# Designing a minibinder for a Morella rubra DUF1664 protein

The target is a DUF1664 domain-containing protein from Morella rubra.

Target sequence: MESSSRIPPSHSHAPQFESLEASFGEIKEEQKKLGQQLEKLSLDMKTGFDDIEQLFAAHDARFNLLDKDVRLLKHQVNNSIHRASEVIQATVDDLKSSAQDVVNATELSLDVDRKLQPLVMKWTYWFSTTWTNWLRKFEVDHPPPP

Starting binder: MEKAIRILKILIKTYKKFIKVISIALAEAKADPDASDEYIALLERMLKELKEGYDDAQEVLQLAQEKQAEQQNQ

Predicted starting complex, target first:
């Protein structure tokens, strides 16, 4: 059973735009836009995750050597995760809209495009639900700084 | 086809980053005597789900690359 079926269509309801050529043009433009938005999301997420990885790598050896600084390290990790969460949250809505546009396209021309659509939907759903739930629990144990 | 492959590569790279971050968080949680079993189970489930999504995306990427090679050889 799929874990989500709540991707509402984002369509124009104006009948004057129902020609097949106009529809294919809109689908092609939305596919290009989705690719651009996913590339932007990947770059933004890479920045946030690279920051998190750098904090962990820089402090692995020091974490074992500096017991008294453990609280500071947790604070730095907490701040990095919250900053990454804010960037990711801002781009998730864009990705969800772009993924919905791809899902709502009337035709995917190849087997690969049909397989890609559920992958993007699954990732978007996982991110917006599972990541959000983890971050909320993380914030209980590691409150953001005032 | 080229756009689909690009998106798949981005997805795979994103999955790899999430797997690394959650793996680190899981290791820290297991080392923390105050971490709850429920929290550790959540991280383990997240890691499993991420690895499954990574594998699924790799499978579709391989299919896309094979179909791209077929088109170029015709």

Every structure and every effect on binding described here comes from computation, not experiment.

## Variant 1

Q: Is Phe18Leu predicted to bind better than, worse than, or the same as the starting baseline? Binder Phe18, in helix 1, touches target Met45, Phe49, Trp123, Trp126, Phe127 and Trp131.

A: Better, and it becomes the baseline. The binder shifts, placing Leu18 against target Ile88, Trp123 and Trp131, and Val21 against target Trp134. The smaller hydrophobic side chain may fit more easily among the tryptophans.

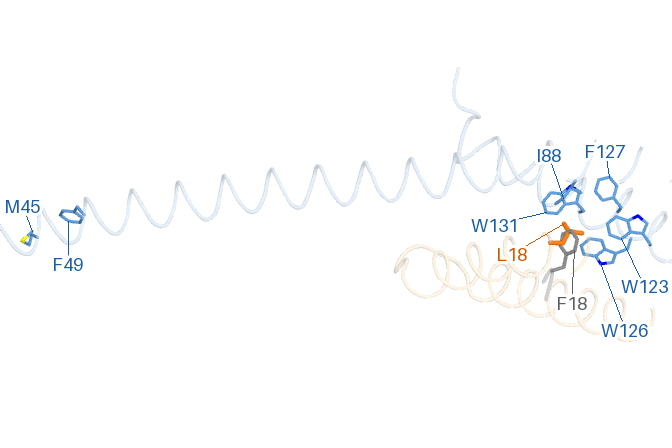
Phe18Leu, with the old side chain gray, the new one orange, and target residues including Ile88, Trp123 and Trp131 blue. In every panel, a dashed line is a polar contact in that particular model; the text counts only contacts that most of the models share.

## Variant 2

Q: Good or bad for predicted binding: Leu11Glu + Met46Tyr? Binder Leu11 rests on target Leu119 and Trp123, while Met46, in helix 2, meets target Trp126, Thr130 and Trp134.

A: Very bad, so the baseline stays. No reliable binding arrangement emerges. Burying a charge at position 11 or crowding position 46 could be responsible.

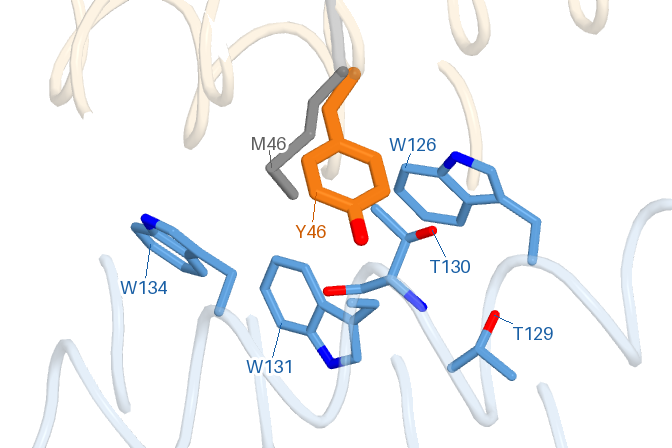
Met46Tyr overlaid on the baseline pose, near target Trp126, Thr130 and Trp134.

## Variant 3

Q: Does Ile22His + Leu50Met show enhanced predicted affinity over the baseline? Binder Ile22 contacts target Trp131 and Trp134, and binder Leu50 contacts target Trp126.

A: No, greatly diminished, and both changes are dropped. The binder's placement becomes uncertain. Polar histidine may suit the tryptophan surface poorly, though neither change is tested alone.

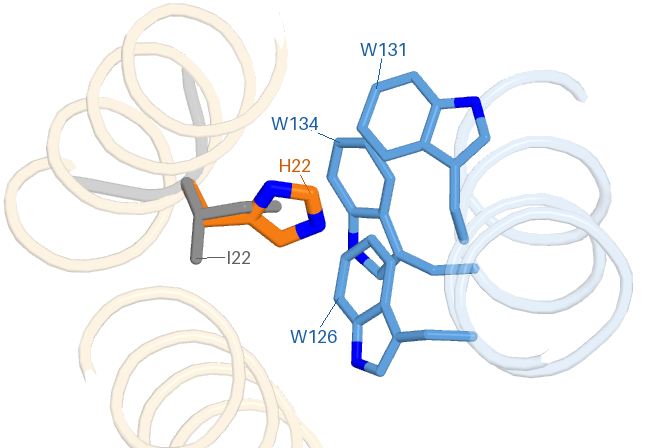
Ile22His overlaid on the baseline pose, beside target Trp126, Trp131 and Trp134.

## Variant 4

Q: Is Tyr39Trp + Leu50Phe deleterious to modelled binding? In binder helix 2, Tyr39 hydrogen-bonds to target Trp134 and Leu50 lies against target Trp126.

A: Yes, severely, and the baseline stands. The variant has no dependable docking position. Both side chains grow and the tyrosine hydroxyl disappears, so crowding or a lost hydrogen bond is plausible.

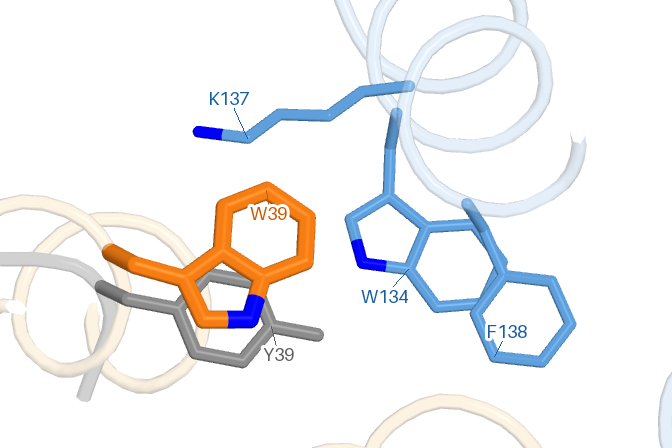
Tyr39Trp with target Trp134, Lys137 and Phe138.

## Variant 5

Q: Is the binder expected to bind better with Lys3Pro? Its Lys3, at the start of helix 1, only grazes target Val102 and Glu107.

A: No, about the same, so Lys3 stays. Pro3 settles against target Val102 and binder Arg6 hydrogen-bonds to target Ser98, but binder Leu11 loses target Leu119. Gains and losses may cancel, and a helix's first turn often tolerates proline.

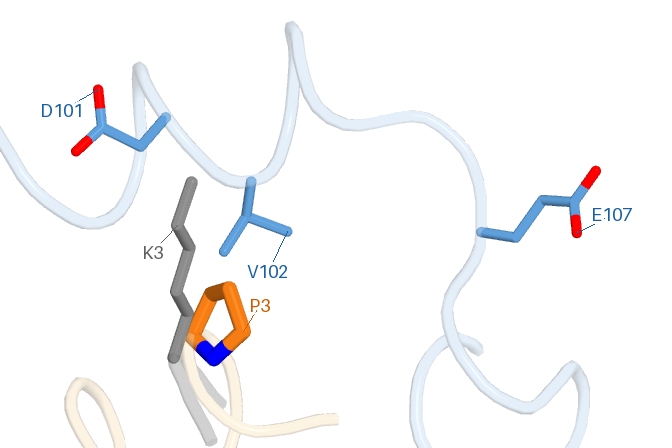
Lys3Pro with target Asp101, Val102 and Glu107.

## Variant 6

Q: Is predicted binding better, worse or the same with Met1Tyr + Ala4Trp + Met46Thr? Binder Met1 touches target Val112, Ala4 touches target Leu108, and Met46 meets target Trp126, Thr130 and Trp134.

A: Far worse, and nothing is kept. The complex cannot be placed with confidence. Large rings may crowd the binder's amino terminus, while threonine may leave a gap at position 46.

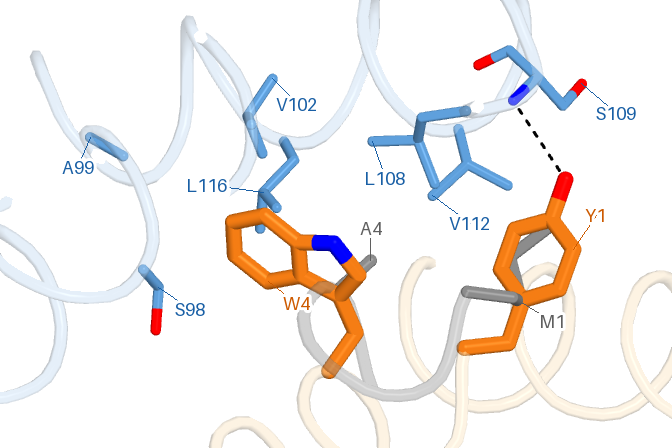
Met1Tyr + Ala4Trp near target Val102, Leu108 and Val112.

## Variant 7

Q: Good or bad for computed binding: Met1Glu + Ala4Ile + Ala25Ile? The original binder residues contact target Val112, Leu108 and Trp134, respectively.

A: Very bad, leaving the baseline unchanged. Without a trustworthy structure the cause is open, but the alanines may occupy spaces too tight for branched side chains.

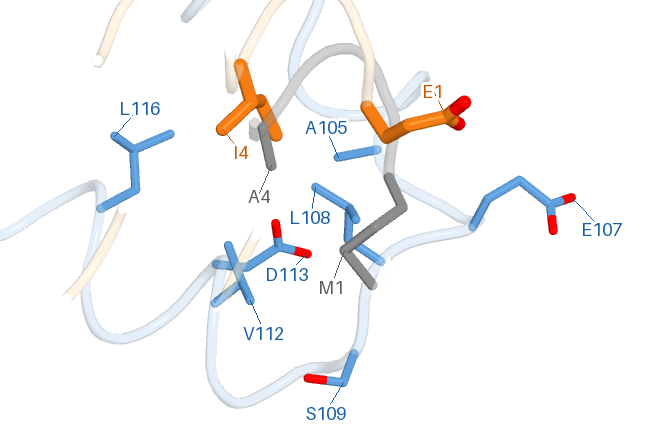
Met1Glu + Ala4Ile near target Leu108, Val112 and Asp113.

## Variant 8

Q: Does Ile10Ala + Leu18Val + Ile22Trp enhance predicted affinity? Along binder helix 1, Ile10 brushes target Thr91, Leu18 meets target Ile88, Trp123 and Trp131, and Ile22 meets target Trp131 and Trp134.

A: No, it is sharply diminished, and the baseline holds. No clear binding mode appears. Shrinking two side chains while enlarging another may spoil the helix's fit to the target.

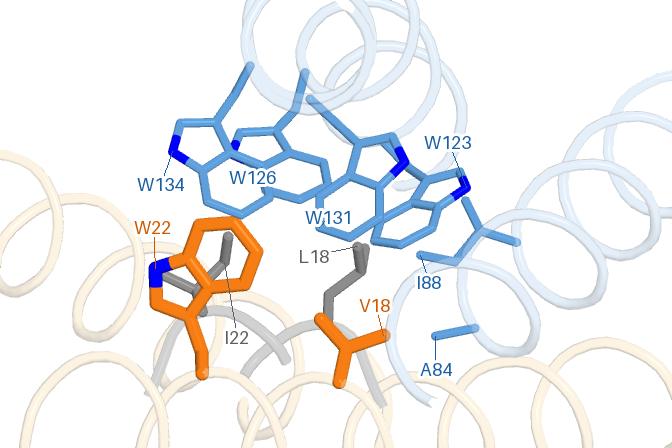
Leu18Val + Ile22Trp with target Ile88, Trp123, Trp131 and Trp134.

## Variant 9

Q: Is Ala57Met deleterious to predicted binding? Binder Ala57, in helix 2, scarcely reaches target Leu119.

A: Yes, deleterious, so alanine stays. Met57 does press against target Leu119, but binder Leu11 loses that partner and binder Glu49 loses its packing on target Trp126. Despite gains elsewhere, the longer side chain may displace more useful contacts.

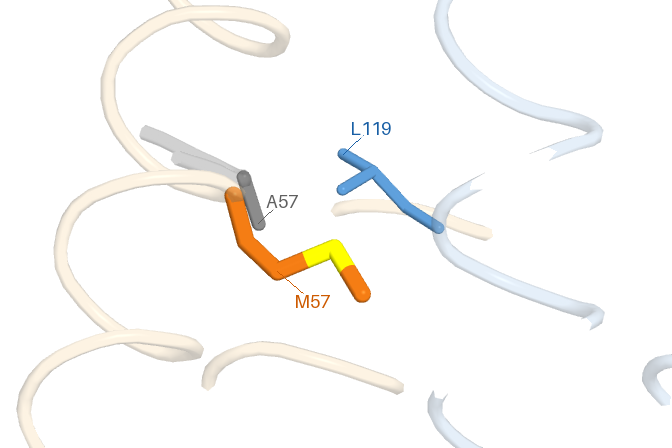
Ala57Met beside target Leu119.

## Variant 10

Q: Is the binder predicted to bind better with Ile7His + Glu49Leu? Its Ile7 touches target Ser98 and Val102, and its Glu49 both leans on and hydrogen-bonds to target Trp126.

A: No, far worse, and neither change is kept. The new contacts are uncertain. Leucine cannot make glutamate's side-chain hydrogen bond and histidine makes position 7 more polar; either could matter.

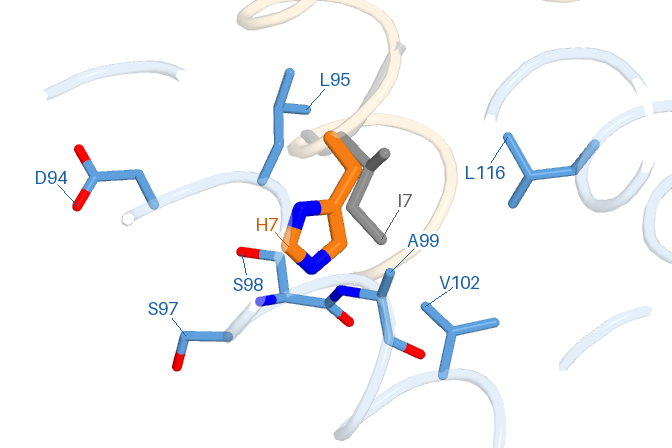
Ile7His overlaid on the baseline pose, near target Leu95, Ser98 and Val102.

## Variant 11

Q: Is Ala4Tyr + Thr14Asn better, worse or the same for modelled binding? Binder Ala4 sits against target Leu108, and binder Thr14 against target Trp123.

A: Far worse, so the baseline remains. The binder finds no convincing position. Tyrosine may be too bulky at position 4, and asparagine may weaken the helix.

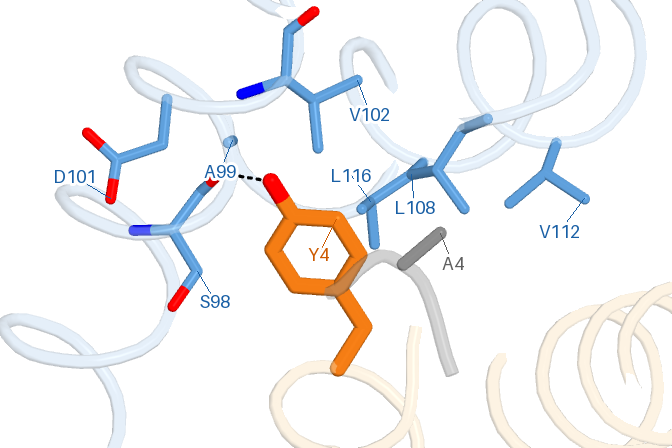
Ala4Tyr with target Val102, Leu108, Val112 and Leu116.

## Variant 12

Q: Good or bad for predicted binding: Ala4Phe + Thr14His + Tyr15Val? Binder Ala4 touches target Leu108, while binder Thr14 and Tyr15 both touch target Trp123.

A: Bad, and the changes are discarded. The arrangement is unresolved. Every variant enlarging Ala4 has lost ground, which suggests limited room, although each carries other changes too.

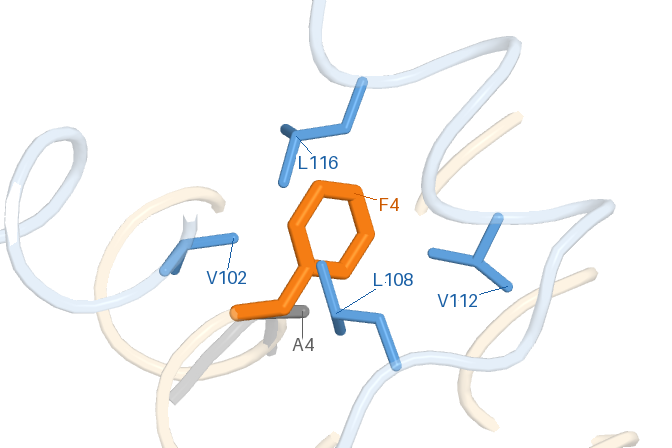
Ala4Phe overlaid on the baseline pose, near target Val102, Leu108 and Val112.

## Variant 13

Q: Does Leu18Gln + Tyr39Gln + Leu63Val show enhanced computed affinity? Binder Leu18 contacts target Ile88, Trp123 and Trp131, Tyr39 hydrogen-bonds to target Trp134, and Leu63 touches target Asp111, Val112 and Lys115.

A: No, comparable, and the baseline stays. Gln18 keeps leucine's partners and adds a hydrogen bond to target Trp123, whereas Gln39 and Val63 make no lasting contact. The new bond may offset those losses.

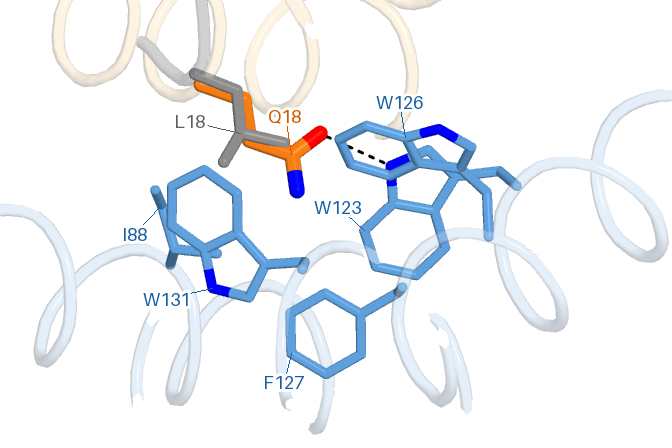
Leu18Gln with target Ile88, Trp123 and Trp131.

## Variant 14

Q: Is Lys3Glu deleterious to expected binding? Binder Lys3 makes only glancing contact with target Val102 and Glu107.

A: Yes, deleterious, and it is not kept. The binder's position becomes doubtful. A likely reason is repulsion between the new negative charge and target Asp101 and Glu107.

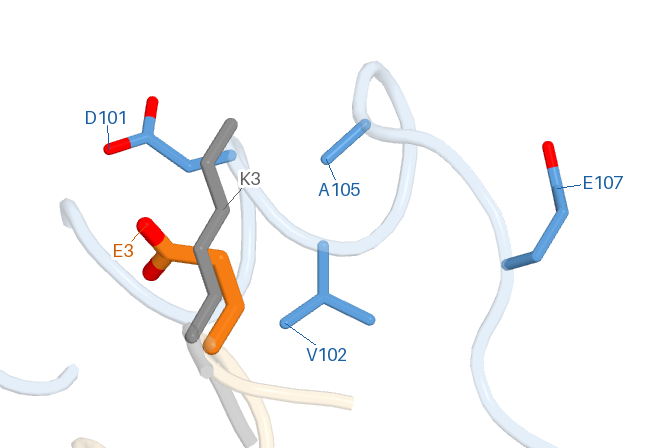
Lys3Glu with target Asp101, Val102 and Glu107.

## Variant 15

Q: Does the modelled binder bind better with Leu18Pro + Arg45Lys + Leu50Glu? Its Leu18 meets target Ile88, Trp123 and Trp131, Arg45 has no steady partner, and Leu50 rests on target Trp126.

A: No, far worse, and the baseline holds. No credible complex results. Proline probably disrupts the middle of helix 1, and glutamate may be a poor substitute for a hydrophobic contact.

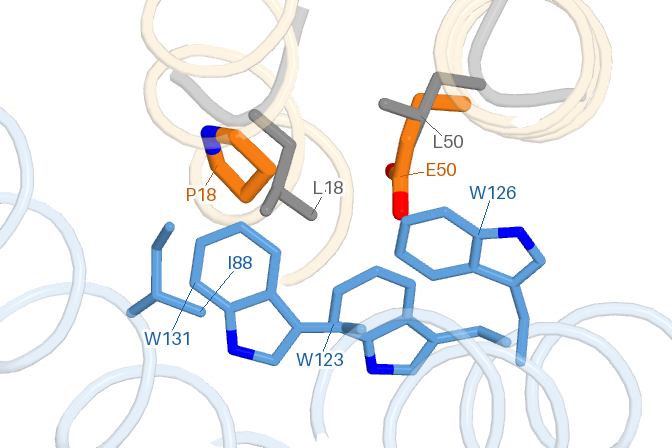
Leu18Pro + Leu50Glu overlaid on the baseline pose, near target Trp123, Trp126 and Trp131.

## Variant 16

Q: Is predicted binding better, worse or the same with Leu18Ile + Ala25Ile + Leu63Lys? Binder Leu18 touches target Ile88, Trp123 and Trp131, Ala25 touches target Trp134, and Leu63 touches target Asp111, Val112 and Lys115.

A: Worse, so none is carried forward. The structure is too uncertain to show why, though both variants containing Ala25Ile fare poorly, consistent with crowding at target Trp134.

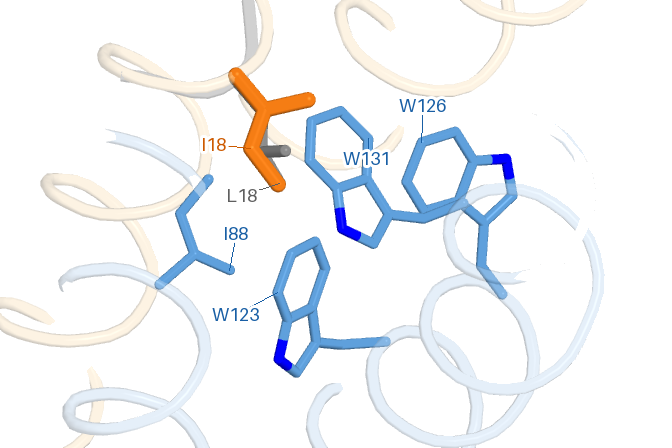
Leu18Ile with target Ile88, Trp123 and Trp131.

## Variant 17

Q: Good or bad for predicted binding: Ile7Tyr + Leu18Phe + Leu42Phe? Binder Ile7 contacts target Ser98 and Val102, Leu18 contacts target Ile88, Trp123 and Trp131, and Leu42 only skims target Trp134.

A: Very good, and all three enter the baseline. Tyr7 reaches target Leu95, Ala99, Val102 and Val120 and hydrogen-bonds to Trp123. Phe42 covers target Thr130 and Trp134, while Phe18 meets target Ile88, Trp126, Phe127 and Trp131. The rings at positions 7 and 42 plausibly fill unused space, but no change is isolated, and Leu18Phe reverses an earlier improvement.

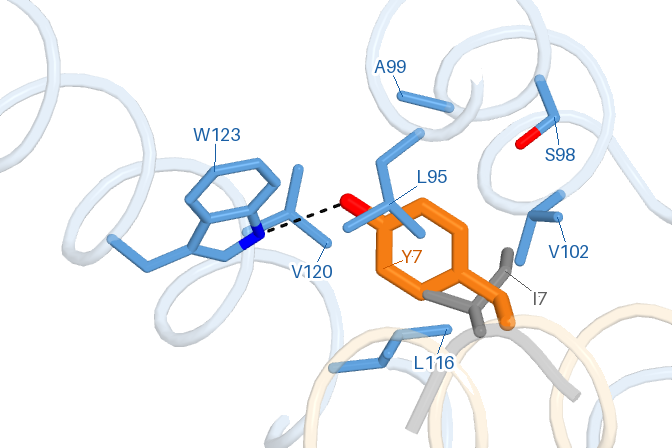
Ile7Tyr with target Leu95, Ala99, Val102, Val120 and Trp123.

## Variant 18

Q: Does Lys3Pro + Phe18Leu show enhanced predicted affinity over the baseline? Binder Lys3 grazes target Val102, and binder Phe18 lies against target Ile88, Trp126, Phe127 and Trp131.

A: Yes, enhanced, making this the baseline. Pro3 contacts target Asp101, Val102 and Ala105, and Leu18 contacts target Ile88, Trp123, Trp126 and Trp131. Binder Arg6 gains a salt bridge to target Asp101, while Tyr7 trades its hydrogen bond to target Trp123 for a backbone one with Ser98. Earlier single changes point toward leucine as the contributor, though proline may also help in this setting.

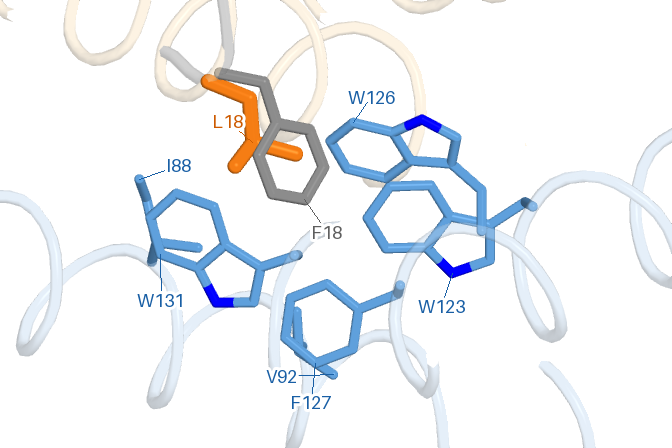
Phe18Leu with target Ile88, Trp123, Trp126 and Trp131.

## Variant 19

Q: Is Leu11Phe + Leu50Asp + Lys67Glu deleterious to computed binding? Binder Leu11 touches target Leu95, Leu119 and Trp123, and Leu50 touches target Trp126. Binder Lys67 lies against target Ser109 and Val112 and forms a salt bridge with Asp111.

A: Yes, strongly, and the baseline is retained. The binder cannot be reliably placed. Charge reversal beside target Asp111, lost hydrophobic packing at position 50 and crowding at position 11 could all contribute.

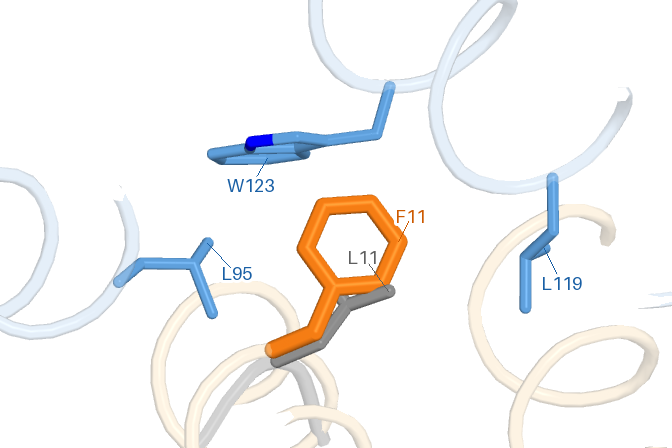
Leu11Phe overlaid on the baseline pose, near target Leu95, Leu119 and Trp123.

## What the target wants

The best design overall is variant 18, predicted to bind far better than the start. It carries Lys3Pro + Ile7Tyr + Phe18Leu + Leu42Phe.

Final binder: MEPAIRYLKILIKTYKKLIKVISIALAEAKADPDASDEYIAFLERMLKELKEGYDDAQEVLQLAQEKQAEQQNQ

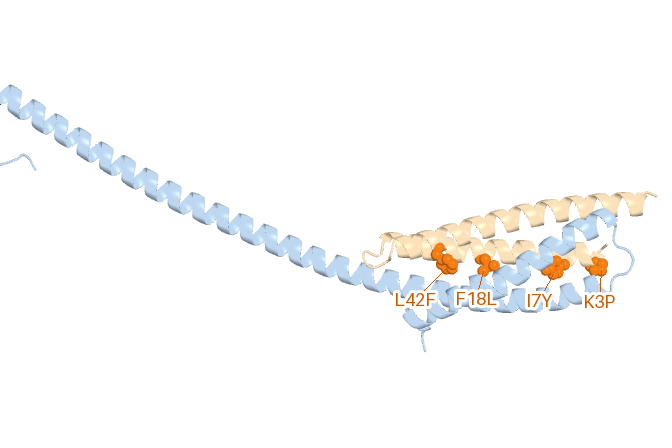
The final complex, with the target pale blue, the binder pale orange, and side chains that differ from the start as orange spheres.

The predictions favor two binder helices presenting a mostly hydrophobic face to target Trp123, Trp126, Trp131 and Trp134. Binder Leu11, Tyr15, Leu18, Val21, Ile22, Met46 and Leu50 form much of that face. At position 18, leucine is preferred to phenylalanine, and glutamine is tolerated in one combination. Aromatic Tyr7 and Phe42, introduced together, extend the packing toward target Leu95 and Val120 at one end and Trp134 at the other.

Around this core, the favored design pairs opposite charges: binder Arg6 with target Asp101, binder Asp56 with target Lys122, and binder Lys67 with target Asp111. Binder Tyr39 and Glu49 hydrogen-bond to target tryptophans, and position 3 accepts proline.

Single changes argue against glutamate at binder position 3 and methionine at 57. Less directly, the combined changes suggest keeping positions 4 and 25 small, avoiding acidic side chains at 11, 50 and 67, and keeping proline out of the middle of helix 1.